Q: The target is a DUF3024 domain-containing protein from Geoalkalibacter, with this sequence: MEMPELVRKCAEKELFSYCETKVPPCFRNEVRVNFRIEGETATLYEERITLANPANWSWRPVAQFRFQIELNQWSLHYPVDRDSWRLYLNAGPTLNLKSLLRAVDDDPFNSFWQ

The starting minibinder is: SIYISVEEFINLAKNDFEKLYKLFKEAIEKAKKGDKEAKKYLVDVTKEALSKVKDSILRFMLKKMYLRSVEVALAN

All structures and binding effects here are model predictions, so experiments might show something different.

What happens with Y21N and F60I together?

A: The pair is predicted to weaken binding, so the starting design remains the incumbent, the best so far. Binder Tyr21, in helix 2, rests against target Cys26 and Phe27, while binder Phe60, in helix 4, nestles among target Lys22, Val23, Val31 and Trp113. The new design cannot be placed reliably on the target. Losing aromatic surface probably matters, but neither substitution can be blamed individually.

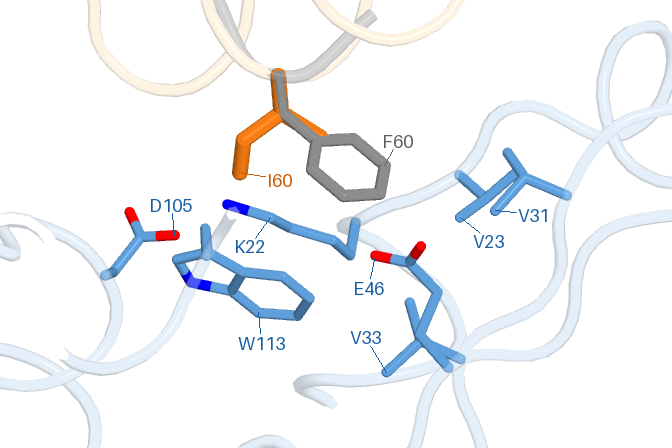
F60I is overlaid on the earlier pose near target Lys22, Val23, Val31 and Trp113, with the old side chain gray, the new one orange and target residues blue. Each close-up shows one of several predicted models, with close polar atoms joined by dashes; some don't hold up in repeat predictions, and the text doesn't count them.

Q: What about M61I, in helix 4?

A: It is predicted to be harmless but no help, and the incumbent stays. Isoleucine covers target Pro24 and Phe27 just as methionine does, suggesting that this nonpolar patch accepts either shape.

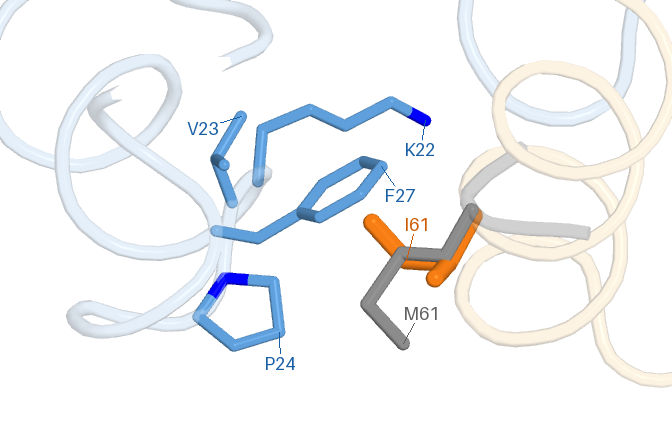
M61I is shown beside target Pro24 and Phe27.

Q: And Y21E with S56P?

A: Predicted affinity decreases sharply. The substitutions remove the binder ring lying against target Cys26 and Phe27, and the serine that hydrogen-bonds to target Asp105. No dependable pose emerges. A charge beside nonpolar groups or proline's constraint on helix 4 could each be responsible.

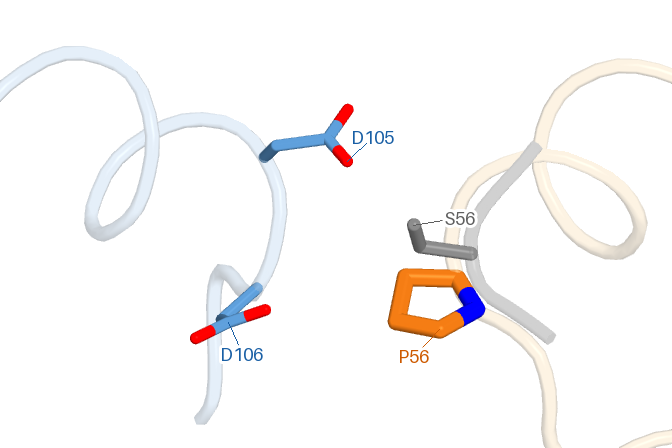
S56P is overlaid on the earlier pose near target Asp105 and Asp106.

Q: How does F17K with K64S fare?

A: This design is predicted to strengthen binding and becomes the incumbent. In binder helix 2, Phe17 touches target Pro24, Cys26 and Phe27, whereas lysine keeps only Pro24. In helix 4, binder Lys64 gives up contact with target Phe27, a salt bridge to Glu46 and a hydrogen bond to the Gln114 backbone, along with its proximity to the like-charged target Arg60. The serine instead hydrogen-bonds to target Arg48. This comparison cannot say which substitution helps.

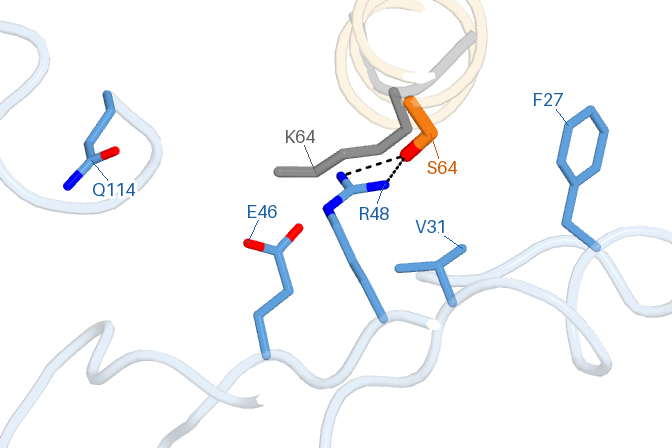
K64S is shown with target Phe27, Glu46, Arg48 and Gln114.

Q: What does A13L do, in helix 1?

A: It is predicted to impair binding severely. Neither side chain makes lasting contact with the target, yet the binder shifts. Its Lys17 leaves target Pro24, its Ser56 leaves target Asp105 and its Phe60 leaves target Val23, although its Met65 picks up target Val23 and Pro24. The bulkier leucine may disturb how the binder's own helices fit together.

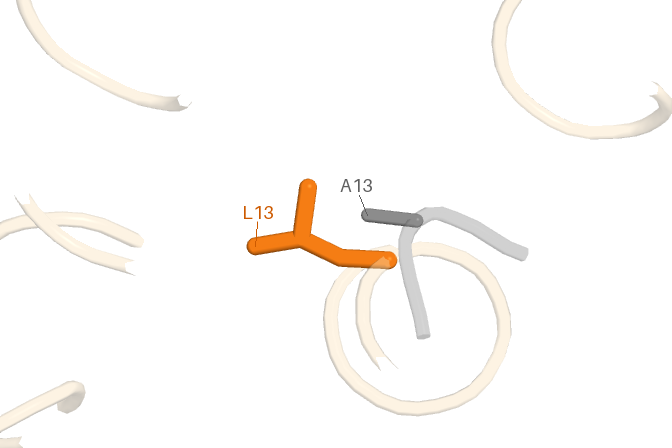
A13L is shown, with no target residue near enough to draw.

Q: What if K17F puts the phenylalanine back?

A: The modelled interaction gets weaker, so the binder keeps Lys17. The ring adds target Cys26 and Phe27 to the existing Pro24 contact, so lost packing is not the explanation. Since only this position changes, the result points to F17K as a helpful part of the earlier pair.

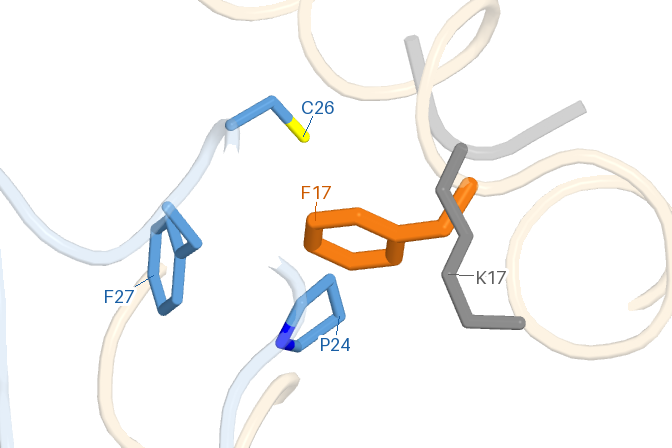
K17F is shown against target Pro24, Cys26 and Phe27.

Q: How does M61I do on this incumbent?

A: Predicted affinity is again about unchanged, and methionine is retained. Both side chains lie against target Pro24 and Phe27. Binder Ile57 also gains contact with target Pro24, without evident benefit.

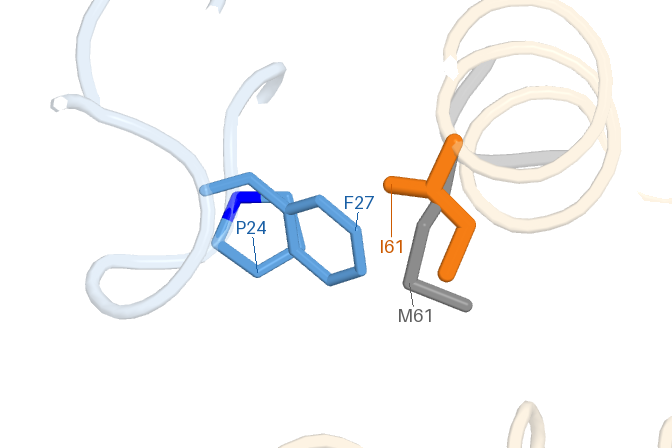
M61I is shown next to target Pro24 and Phe27.

Q: And M61I combined with Y21H?

A: Together they are predicted to be harmful. In the incumbent, binder Tyr21 touches target Phe27 and Glu30 and hydrogen-bonds to the latter. In the new design the pose moves, and histidine meets target Leu51 instead, while binder Ile61 still covers target Pro24 and Phe27. Binder Lys17 gains a salt bridge to target Glu30, but binder Lys63 loses hydrogen bonds to the target backbone at Trp113 and Gln114. Since M61I alone is neutral, histidine is the likelier cause.

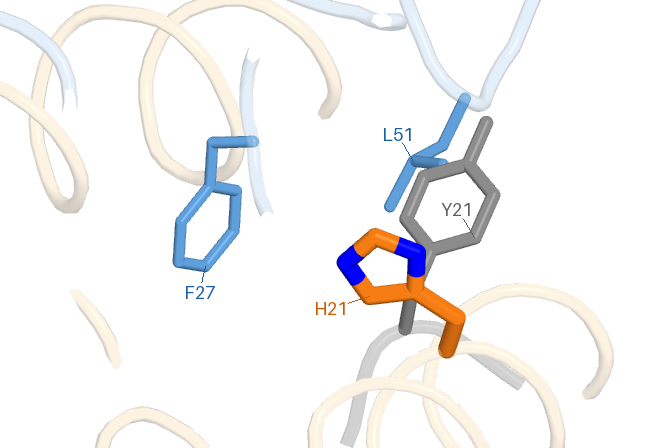
Y21H is shown near target Phe27 and Leu51, with the old binder overlaid on the new pose.

Q: What about A75F, at the end of helix 4?

A: Predicted affinity decreases. Alanine just grazes target Leu51, and phenylalanine finds no stable partner on the target. The extra nonpolar surface seems to go unused, though the contacts offer little explanation for the decline.

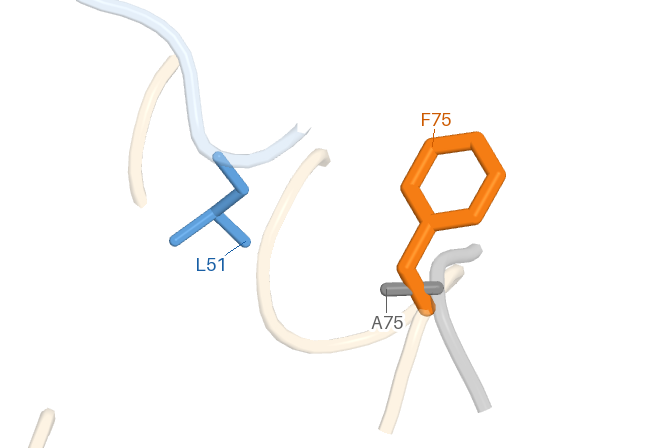
A75F is shown near target Leu51.

Q: What comes of pairing K17F with Y21H?

A: This design is predicted to weaken binding. Binder Phe17 again spreads from target Pro24 onto Cys26 and Phe27. Binder His21 touches those last two as well and preserves the hydrogen bond to target Glu30. The contacts show no obvious defect, and because K17F is unfavorable by itself, histidine's share is unclear.

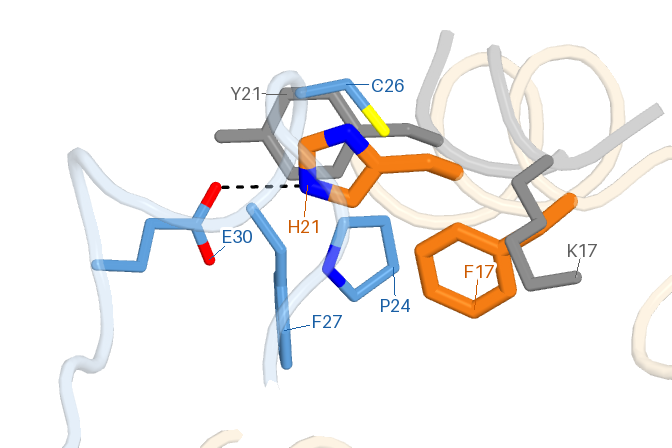
Y21H and K17F are shown with target Pro24, Cys26, Phe27 and Glu30.

Q: What if S64K puts that lysine back?

A: The modelled interaction gets much stronger, and this design becomes the incumbent. Serine's hydrogen bond to target Arg48 is exchanged for packing against target Val31, a salt bridge with Glu46 and a hydrogen bond to the Gln114 backbone. Binder Ile57 also gains contact with target Lys22, and binder Lys63 a hydrogen bond to target Asn110. Lysine's reach and charge apparently outweigh any repulsion from target Arg60. The earlier pair thus seems to owe its advantage to F17K, in spite of K64S.

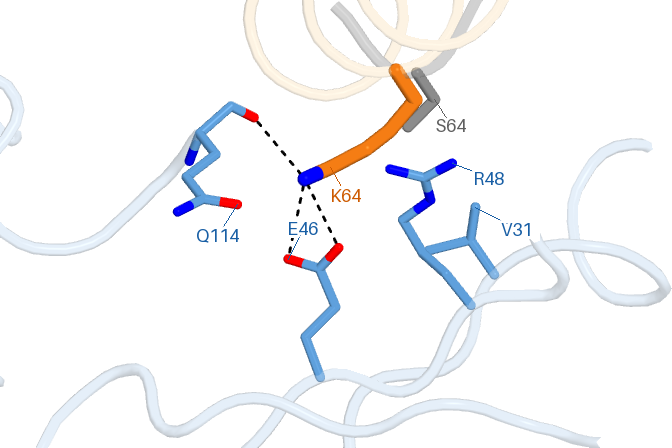
S64K is shown among target Val31, Glu46, Arg48 and Gln114.

Q: How about F24Y, in helix 2?

A: It is predicted to impair binding. Binder Phe24 has no persistent target contact, and tyrosine only brushes target Glu30. Meanwhile binder Ile57, Phe60 and Lys63 lose their respective contacts with target Lys22, Val33 and Asn110. The added hydroxyl may unsettle the fit of helix 4 indirectly.

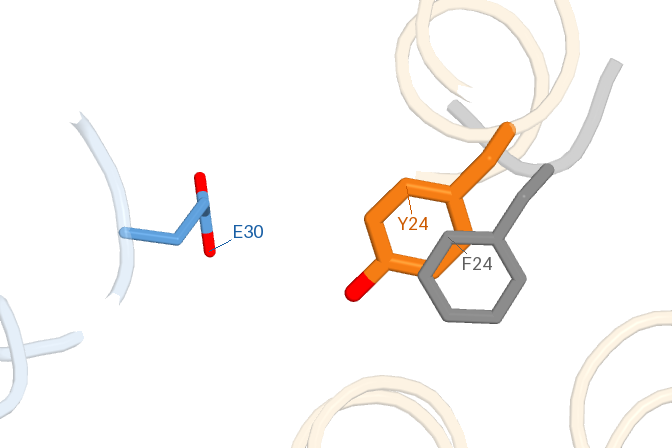
F24Y is shown beside target Glu30.

Q: What does K63S do, in helix 4?

A: Predicted affinity decreases. Binder Lys63 hydrogen-bonds to target Asn110 and lies along Gln114, and serine is presumably too short to do either. Neighboring binder Lys64 also loses its hydrogen bond to the target Gln114 backbone, so the two lysines may cooperate in holding the target's C-terminal end.

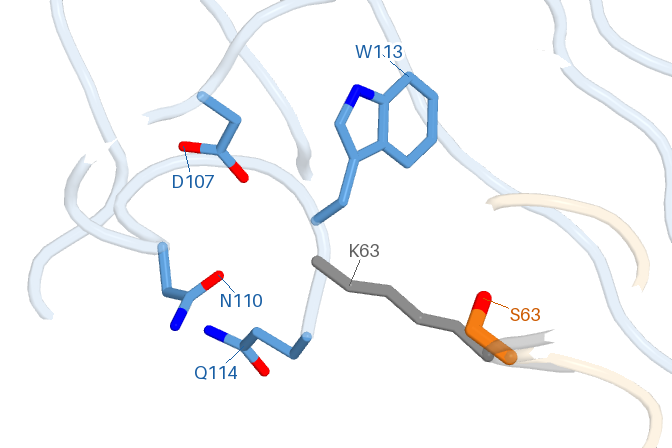
K63S is shown with target Asp107, Asn110, Trp113 and Gln114.

Q: And K17L?

A: It is predicted to be very harmful. Leucine keeps target Pro24 and adds Cys26, but binder Ile57, Phe60 and Lys63 lose their packing against target Lys22, Val33 and Gln114, respectively. Both leucine and phenylalanine touch more of this target loop than lysine does, yet fare worse. The position may favor a charged, water-compatible side chain, although its direct contacts do not reveal why.

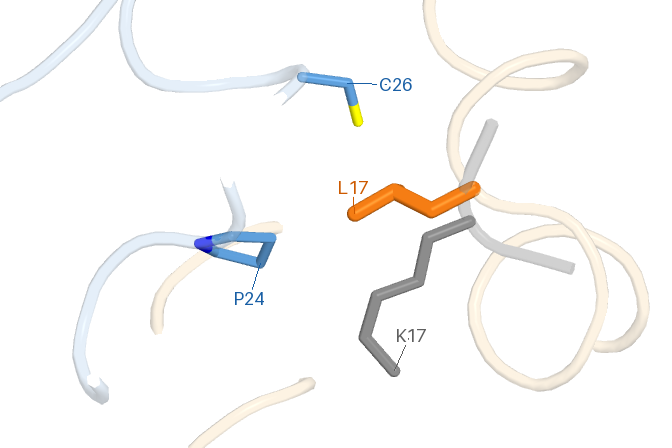
K17L is shown against target Pro24 and Cys26.

Q: What happens with R68E, in helix 4?

A: This substitution is predicted to weaken binding greatly, and the binder's placement becomes uncertain. Binder Arg68 forms a salt bridge with target Glu30, hydrogen-bonds to the Ile49 backbone and leans on Leu51, despite the like charge of target Arg48 nearby. Glutamate would probably repel Glu30, and it cannot donate that hydrogen bond.

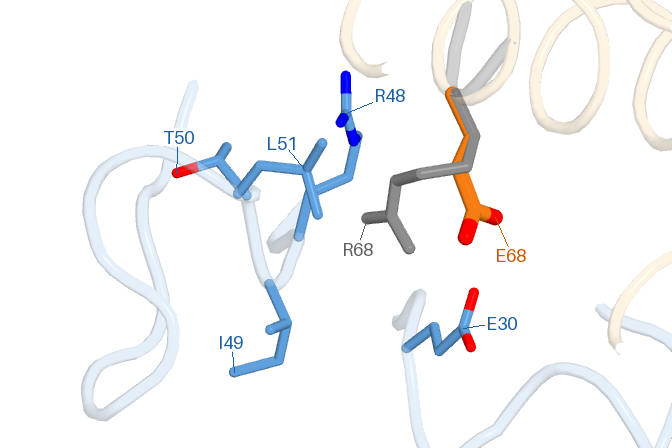
R68E is overlaid on the earlier pose near target Glu30, Arg48, Ile49 and Leu51.

Q: What about K64R?

A: The modelled interaction gets weaker. Arginine preserves lysine's contacts with target Val31, Glu46 and the Gln114 backbone. Elsewhere, binder Phe60 trades target Val33 for Glu46, and binder Glu71 gains a hydrogen bond to the target Leu51 backbone, while binder Ile57 and Lys63 lose target Lys22 and Asn110. The broader arginine tip may force small adjustments along the helix, suggesting that shape matters here as well as charge.

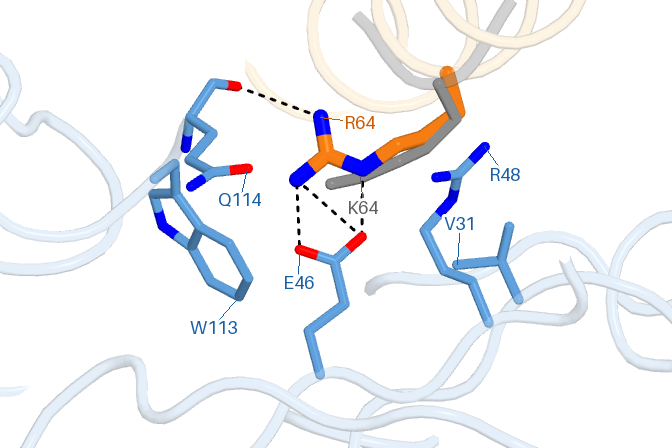
K64R is shown among target Val31, Glu46, Arg48 and Gln114.

Q: How do M61W and K64I fare together?

A: Predicted affinity decreases steeply, with no trustworthy pose from which to read new contacts. Tryptophan may be too large for methionine's place against target Pro24 and Phe27, and isoleucine cannot reproduce lysine's polar bonds to target Glu46 and Gln114. Their separate effects are unknown.

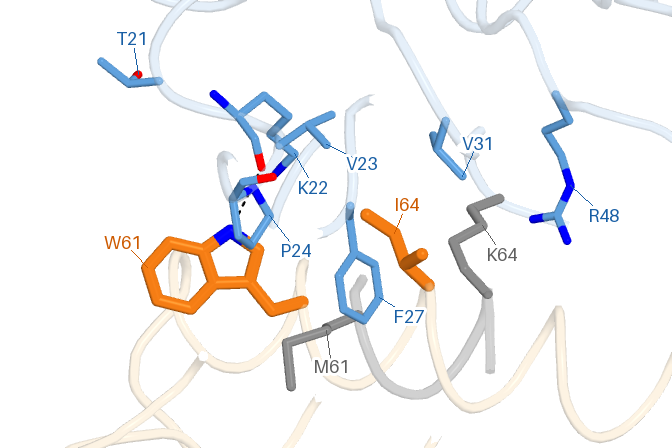
K64I and M61W are shown with target Pro24, Phe27, Val31 and Arg48.

Q: And E18L with E71R?

A: The pair is predicted to impair binding severely, and no well-defined complex results. In the incumbent, Glu18 of helix 2 only skims target Cys26, whereas Glu71 of helix 4 forms a salt bridge with target Arg48 and touches Leu51. Placing a positive charge opposite Arg48 is a plausible cause, but E18L may contribute.

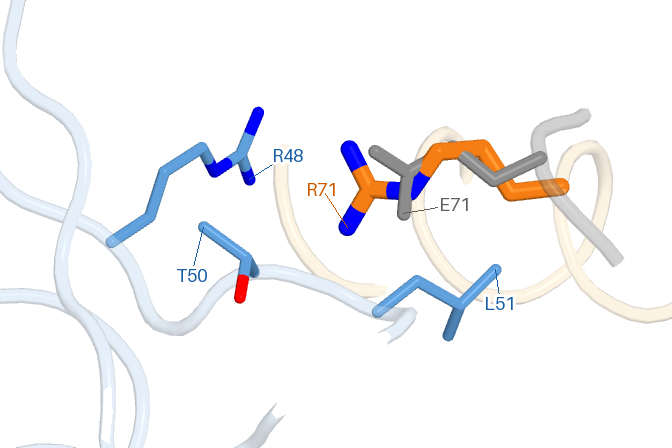
E71R is shown near target Arg48, Thr50 and Leu51.

Q: What about F60R with M65F?

A: The modelled interaction gets far weaker, and the new contacts cannot be assigned reliably. Binder Phe60 sits among target Lys22, Val23, Val31, Val33 and Trp113, a largely nonpolar pocket likely to disfavor arginine. Binder Met65, also in helix 4, rests on target Phe27, where a rigid ring might fit poorly. Either substitution or both could be at fault.

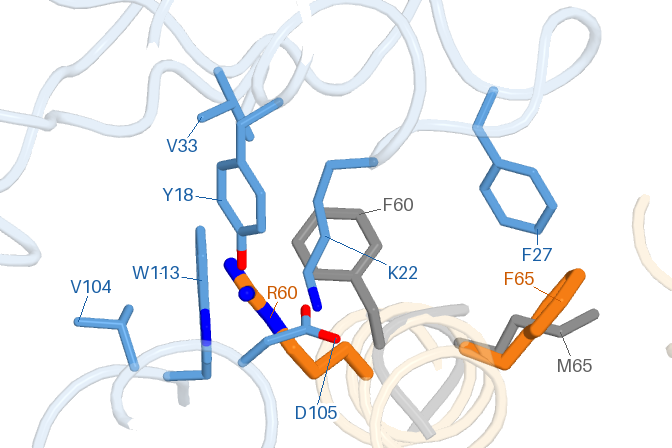
F60R and M65F are overlaid on the earlier pose near target Lys22, Phe27, Val33 and Trp113.

Q: Which design comes out best overall?

A: It is the incumbent produced by S64K. With Lys64 restored, it differs from the start only by F17K, and its predicted affinity is much higher. Its sequence is: SIYISVEEFINLAKNDKEKLYKLFKEAIEKAKKGDKEAKKYLVDVTKEALSKVKDSILRFMLKKMYLRSVEVALAN

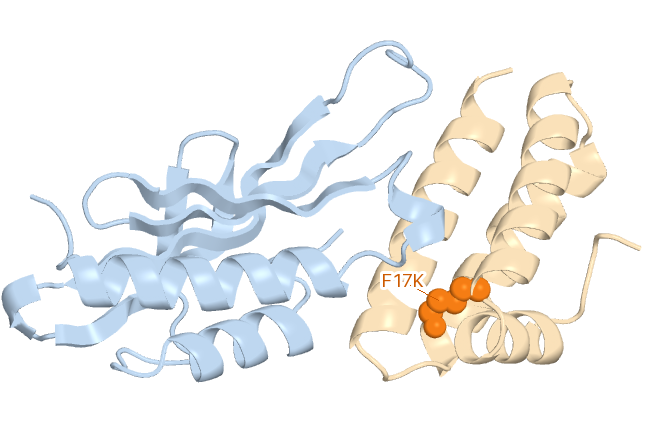
The final complex is shown with the target pale blue, the binder pale orange and the F17K side chain as orange spheres.

Q: What does this target want from a binder?

A: The predictions favor a helix 4 that combines nonpolar packing with matched charges. Binder Phe60 supplies an aromatic ring for the pocket around target Val23, Val31, Val33 and Trp113. Binder Met61 and Met65 cover target Phe27, with isoleucine tolerated at 61. Binder Lys64, Arg68 and Glu71 pair with target Glu46, Glu30 and Arg48, respectively, and lysine is preferred at 64 over both serine and arginine. Binder Ser56 and Lys63 add hydrogen bonds to target Asp105 and Asn110.

In binder helix 2, they favor tyrosine at 21, against target Phe27 and Glu30, and lysine at 17 over phenylalanine or leucine. They disfavor reversing the salt-bridging charges, shortening the lysines at 63 and 64, and the bulkier replacements A13L, F24Y and A75F at positions that hardly meet the target. As position 17 shows, touching more of the target need not raise predicted affinity.